Designing a minibinder against a Janibacter RNA methyltransferase

The target is an RNA methyltransferase from Janibacter, or possibly one domain of it: MAIDEQLADRVRDALFARGIEWEERRMFGALIFLVGGSILMGVRGGGGLLVRVDPQEGERLLADAGRYYARVADMGGRGMGPSWLDVSPDAVEDETGLAHWIEACLRRAP

The starting binder has 93 residues: DDEGERERYKRIAKAIAELLLARAKRLKELVDRFGAPDSLRDLVELAIEFIENLMDYVDKNPYDEKVIEKIREFAKYLDEFEREVEEWIRRNQ

The two are predicted to dock like this:
């Protein structure tokens, strides 16, 4: 499945504007962004994001999943825990939505 | 028969996924043993998470024709990642 290159460019711009250095890897159907040697997020084929958040924040976001357009990341089975979320393309359609998710991922420590 | 055919696909899919998991766990042992960068360690952990989730998916969805395609795609990604980890080890011994 083809990577959403427009969303990828928006992530690059957002990290650049914040003065953040990153690495990219194409893996598992996503373009994965790593910051400080840690996975930040991935741009999935077909749009949307695979995001990595603090587990407690993930639990909070999943409790209000309709508001945030996010679900536990999975292959249709019992998900990948509260730290890994699939974020719908609708959630990052505008820059406010993308900024929200980038900031959520950055709040998770390296 | 159709049911027998689907059970055969499930067995094949699960066997291949178990082999992928074993390969990913071997990579984890290597990155731990050789002190690989955090980026490689994190990617190994993600690979393990995806494969474990895929195995759970196969158990719950024995009739999904696309499961073999998903497994083959992951195998290709794992092939590339294995080469990268092994190359890193070779350069940093």
């Amino acid at each position: 499945m083809a990577i959403d290159e427009q969303l990828a460019d928006r992530v690059r711009d957002a990290l650049f504007a914040r003065g953040i250095e990153w690495e990219e890897r194409r893996m598992f159907g996503a373009l994965i962004f790593l910051v400080g040697g840690s996975i930040l997020m991935g741009v999935r084929g077909g749009g949307g994001l695979l995001v990595r958040v603090d587990p407690q924040e993930g639990e909070r976001l999943l409790a209000d999943a309709g508001r945030y357009y996010a679900r536990v990341a999975d292959m249709g089975g019992r998900g990948m825990g509260p730290s890994w979320l699939d974020v719908s393309p609708d959630a990052v359609e505008d820059e406010t939505g993308l900024a929200h998710w980038i900031e959520a991922c950055l709040r998770r420590a390296p | 028969d159709d049911e027998g055919e689907r059970e055969r696909y499930k067995r094949i899919a699960k066997a291949i996924a178990e082999l992928l998991l074993a390969r990913a766990k071997r990579l984890k042992e290597l990155v731990d043993r050789f002190g690989a960068p955090d980026s490689l360690r994190d990617l190994v952990e993600l690979a393990i998470e995806f494969i474990e989730n895929l195995m759970d998916y196969v158990d719950k969805n024995p009739y999904d024709e696309k499961v073999i395609e998903k497994i083959r795609e992951f195998a290709k990604y794992l092939d590339e990642f294995e080469r990268e980890v092994e190359e890193w080890i070779r350069r940093n011994q």

The site is a hydrophobic patch formed by target Met27, Phe28, Ile32, Ile39, Leu50 and Trp84, beside a glycine-rich loop carrying Met75, Arg78 and Met80. Target Arg25 and Arg52 offer charged partners. All structures and effects on binding here are a computational model's best guesses, not measurements.

The binder's second helix lays Leu43, Leu46, Ala47 and Phe50 on the patch, while its Asn53 and Asp56 hydrogen-bond to the loop's backbone. Its third helix adds Phe74, Tyr77, Phe81 and Glu84. Each trial edits the best binder so far, called the parent sequence, and is compared with it.

Trial 1 makes D42Q and L46M, and the prediction suggests far poorer binding. Binder Asp42 forms a salt bridge with target Arg52 and hydrogen-bonds to target Ser38 and the Ile39 backbone. Of these polar links, neutral glutamine keeps only a hydrogen bond to the arginine. Methionine retains leucine's partners, so the lost charge is a plausible cause, though the edits are not separated.

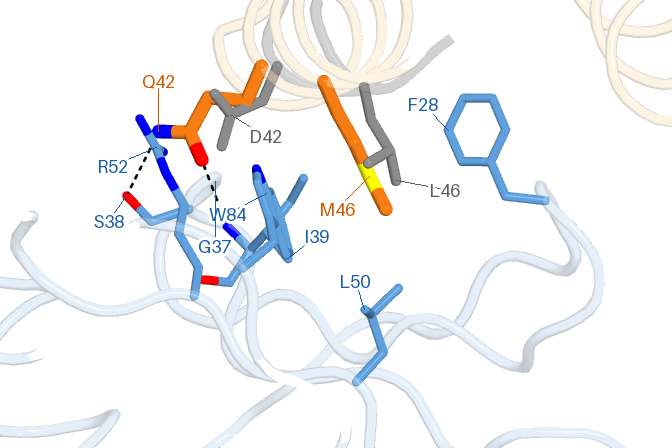
D42Q and L46M near target Phe28, Ile39, Arg52 and Trp84, with old side chains gray, new ones orange and target residues blue. Throughout, dashed lines are the polar contacts of just the one model drawn; only those that persist from model to model count as bonds in the text.

Trial 2 makes L46F, and affinity is estimated to be close to that of the parent sequence. The ring keeps target Phe28, Ile39 and Trp84 and also reaches Leu50 and Met80. However, binder Phe50 loses target Phe28 and Leu50, so gains and losses may cancel. The edit is not kept.

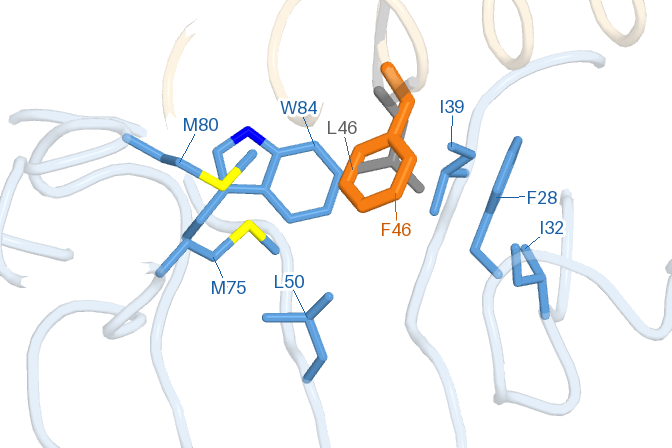
L46F among target Phe28, Ile39, Leu50, Met80 and Trp84.

Trial 3 introduces E49L and E73D, which are predicted to tighten binding. Binder Glu49 only grazes target Met80, whereas leucine rests against both Met80 and Trp84. Binder Asp56 also gains a salt bridge with target Arg78. Binder position 73 has little contact before or after, so the likelier cause is replacing a charge with a nonpolar group beside hydrophobic residues. Both edits are carried forward.

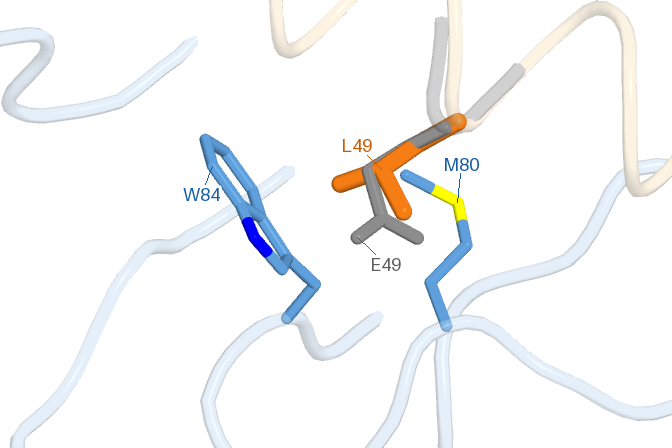
E49L beside target Met80 and Trp84.

Trial 4 pairs Y57L with F81L, which, according to the prediction, make the binder better at holding the target. Binder Leu57 touches target Met75 as well as Gly76, the tyrosine's partner, and binder Leu81 stays on target Met27. Binder Lys60 and Lys70 also engage the glycine-rich loop. Smaller side chains may let the helices settle more snugly, but neither edit can be credited alone. Both join the parent sequence.

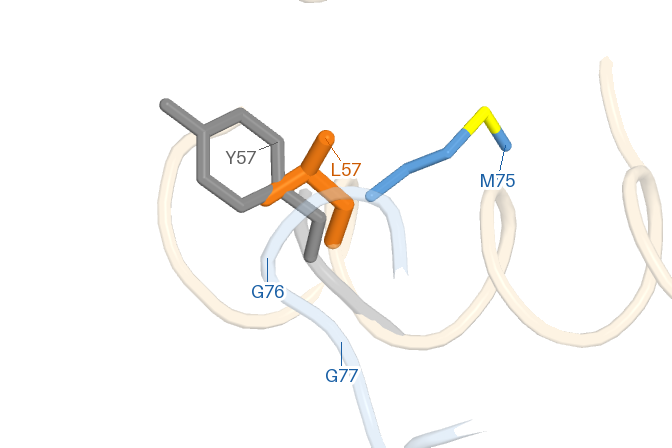
Y57L beside target Met75, Gly76 and Gly77.

In trial 5, with L46H, predicted recognition of the target is far poorer. Binder Leu46 sits among target Phe28, Ile39 and Trp84, and with histidine the binder cannot be placed reliably. Since phenylalanine is tolerated, the trouble is probably polarity rather than ring size.

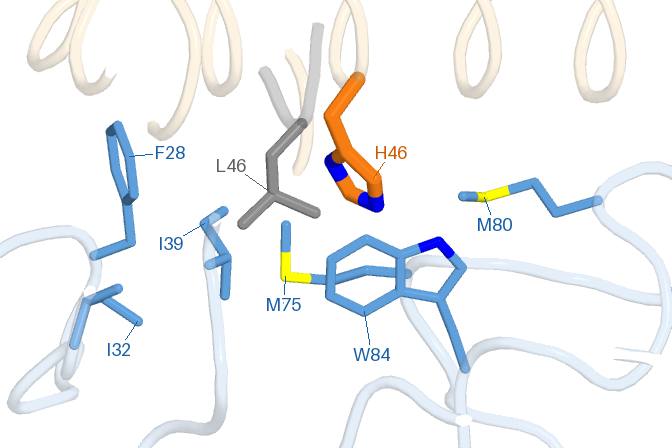
L46H among target Phe28, Ile39 and Trp84.

Trial 6 combines L49I and E52Y, which on this prediction would make binding much weaker. Both new side chains touch more of the target, including Met75, but the binder shifts. Its Leu43 leaves target Arg25, its Leu46 leaves target Phe28, and its Phe50 leaves target Met75. The new contacts apparently do not repay the loss of established ones.

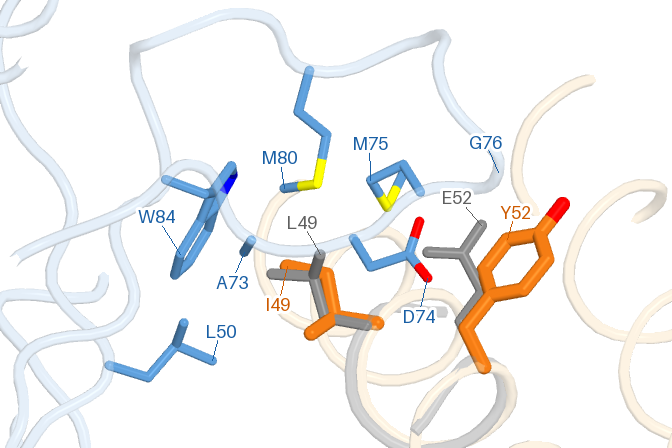
L49I and E52Y near target Met75, Gly76 and Trp84, with the old binder overlaid on the new pose.

Trial 7 makes A47G and L49Q, and modelling suggests poorer binding. Without alanine's methyl group, binder position 47 almost loses target Phe28, and glycine also tends to destabilize helices. Binder Gln49 touches target Met80 but trades leucine's packing against target Trp84 for a hydrogen bond. Either loss of nonpolar contact could matter.

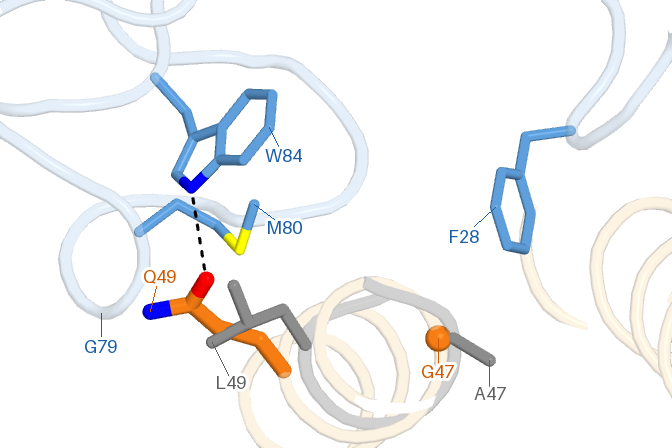
L49Q and A47G near target Phe28, Met80 and Trp84.

Trial 8 makes L43A, and estimated affinity falls far below that of the parent sequence. Binder Leu43 lies against target Arg25, and the alanine variant yields no trustworthy complex. A methyl group is probably too short to fill the space at this edge of the patch.

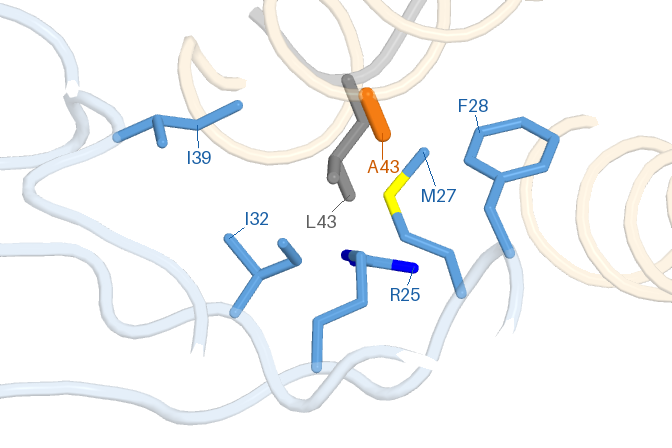
L43A near target Arg25, Met27, Ile32 and Ile39.

Trial 9 builds in L43A together with L57K, and the pair greatly loosens predicted binding. Lysine puts a charge where binder Leu57 meets target Met75 and Gly76, and again the placement is uncertain. Because L43A alone is so damaging, we learn little about the lysine.

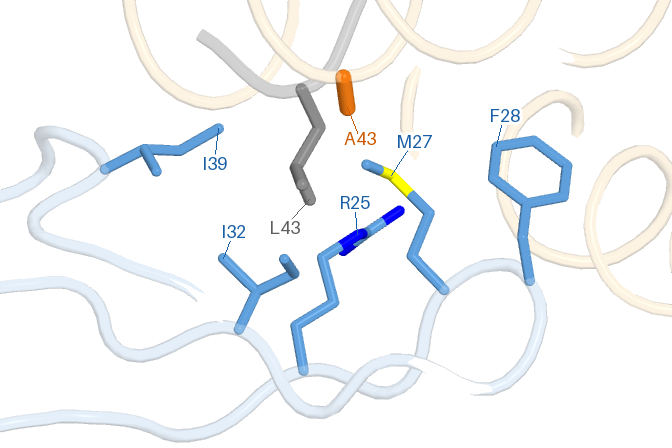
L43A with target Arg25, Met27, Phe28 and Ile39.

Trial 10 makes D42Y and L81F, predicted to leave the binder far worse at holding the target. There is no reliable complex to inspect. Phenylalanine at binder position 81 already meets target Met27 in the starting design, so suspicion falls on the tyrosine, which is bulky and cannot replace aspartate's salt bridge to target Arg52.

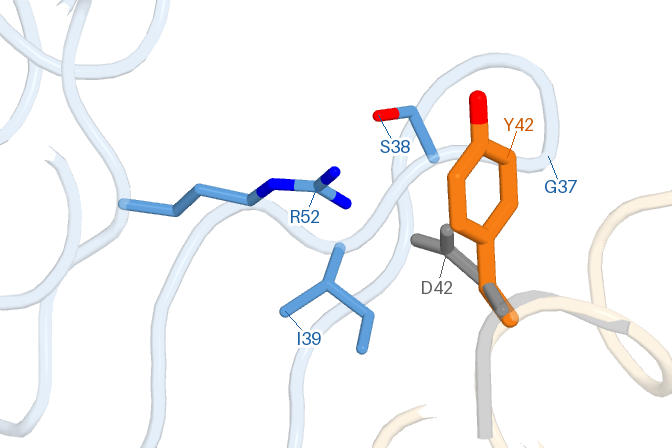
D42Y beside target Ser38, Ile39 and Arg52.

In trial 11, with L49M and F74N, computed recognition is poorer than in the parent sequence. Binder Met49 keeps target Trp84 and touches Met80, but small, polar Asn74 on the binder gives up the ring's contacts with target Phe28 and Met75. Binder Asp56 and Lys60 also lose hydrogen bonds to the target loop. The missing ring is a reasonable suspect, though it is not tested alone.

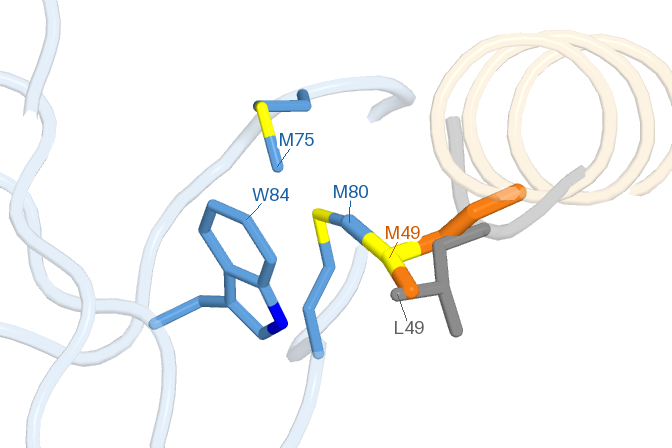
L49M beside target Met75, Met80 and Trp84.

Trial 12 combines L43H and E84Q, which are expected to make binding much weaker. Both original residues hold target Arg25, leucine by packing and glutamate by a salt bridge. Afterward the binder sits differently, with histidine on target Ile39 and glutamine lacking a stable partner. Releasing the arginine may explain the move.

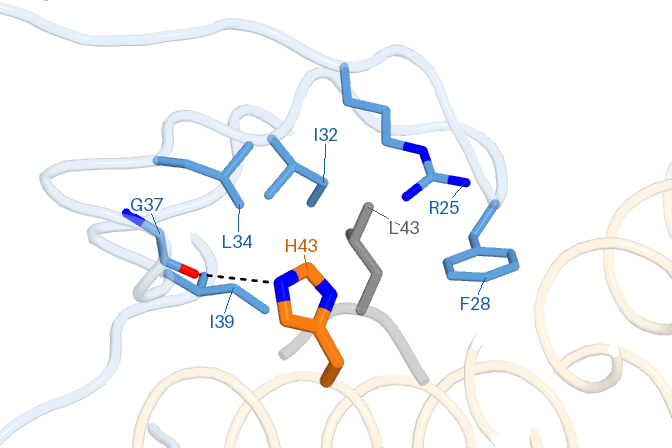
L43H near target Arg25, Ile32 and Ile39.

Trial 13 makes A47Y and L54W, and the calculation suggests essentially unchanged binding. Binder Tyr47 keeps target Phe28, and binder Trp54 rests on target Met75, which leucine only brushes. Binder Phe74 loses target Phe28, however, perhaps offsetting any gain. Neither edit is kept.

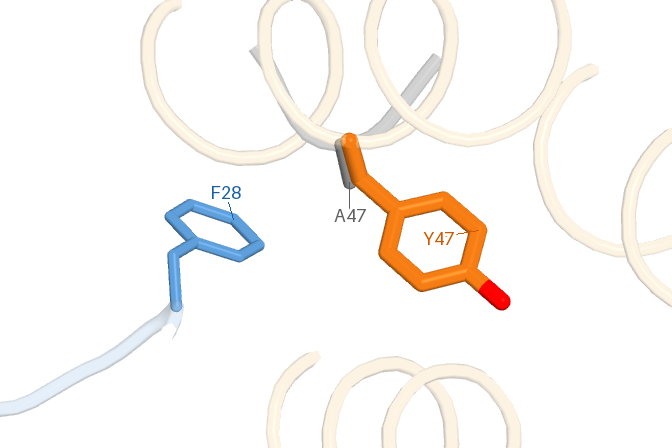
A47Y beside target Phe28.

Trial 14 pairs K70V with Y77F, and affinity is estimated to be far lower. In the parent sequence, binder Lys70 leans on target Met75, while binder Tyr77 covers target Met27 and Phe28 and hydrogen-bonds to the Gly29 backbone. Phenylalanine lacks the hydroxyl, and valine is shorter than lysine and less suited to a helix. Without a dependable structure, either explanation remains open.

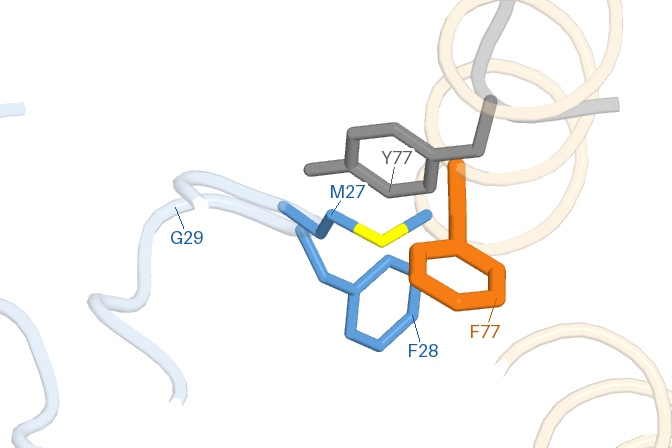
Y77F beside target Met27, Phe28 and Gly29.

Trial 15 introduces A47L, which tightens modelled binding. Leucine contacts target Phe28 as alanine does, while binder Asp42 regains its hydrogen bond to target Ser38 and binder Leu54 settles on target Met75. A medium aliphatic side chain may cover the target's ring better than alanine, without the crowding that tyrosine might cause. The edit is carried forward.

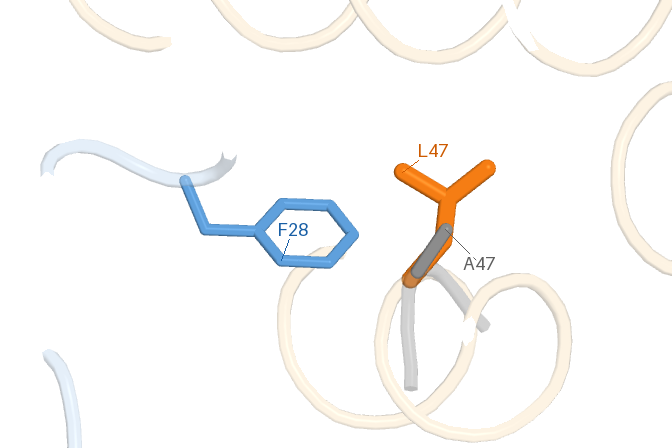
A47L beside target Phe28.

Trial 16 makes L46M and L57I, which, according to the prediction, leave the binder worse at holding the target. Binder Met46 keeps leucine's partners, and binder Ile57 meets target Gly76 and Gly77, where leucine now only skims the loop. These contacts do not explain the decline, but losses elsewhere may: binder Asp42 and Asn53 give up hydrogen bonds to target Ser38 and Gly79, respectively.

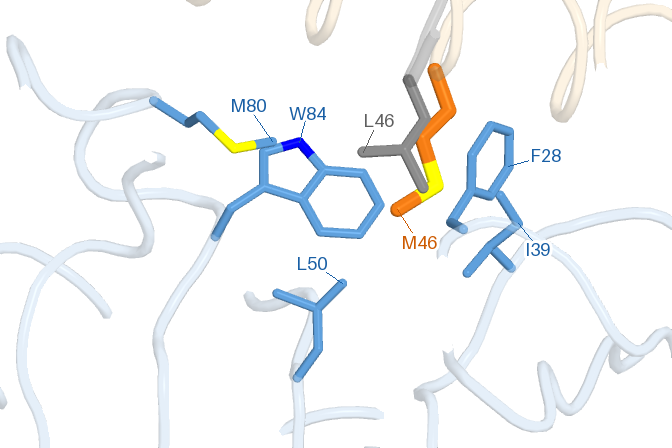
L46M among target Phe28, Ile39 and Trp84.

The best design is that of trial 15, carrying A47L, E49L, Y57L, E73D and F81L. It is predicted to bind far better than the starting binder, with a confidently modelled interface.

Its sequence is: DDEGERERYKRIAKAIAELLLARAKRLKELVDRFGAPDSLRDLVELLILFIENLMDLVDKNPYDEKVIEKIRDFAKYLDELEREVEEWIRRNQ

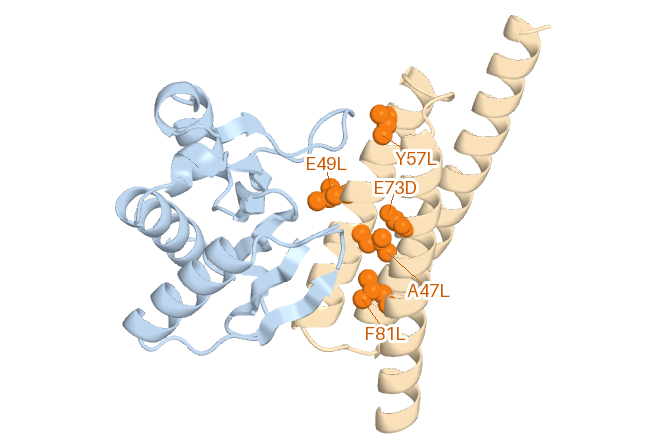
The final complex, with the target pale blue, the binder pale orange and side chains that differ from the start as orange spheres.

For this target, the predictions favor a helical face rich in leucine. Binder positions 43, 46, 47 and 49 use it to cover target Arg25, Phe28, Ile39, Met80 and Trp84, and leucines at binder positions 57 and 81 are favored as a pair. The binder's aromatic Phe50, Phe74 and Tyr77 complete the packing around target Phe28.

Around this core, the favored design pairs binder Asp42 with target Arg52, binder Asp56 with target Arg78, and binder Glu80 and Glu84 with target Arg25. Binder Ser39, Asn53, Lys60 and Tyr77 hydrogen-bond to the target's backbone. None of these polar residues is tested alone, so their individual worth is uncertain.

The predictions argue against shrinking binder position 43 or putting polar histidine at 46. More tentatively, they disfavor removing the binder's acids at 42 and 84, its ring at 74 or its hydroxyl at 77. Extra bulk brings no predicted gain in the trials where neighboring binder residues lose their hold on target Phe28.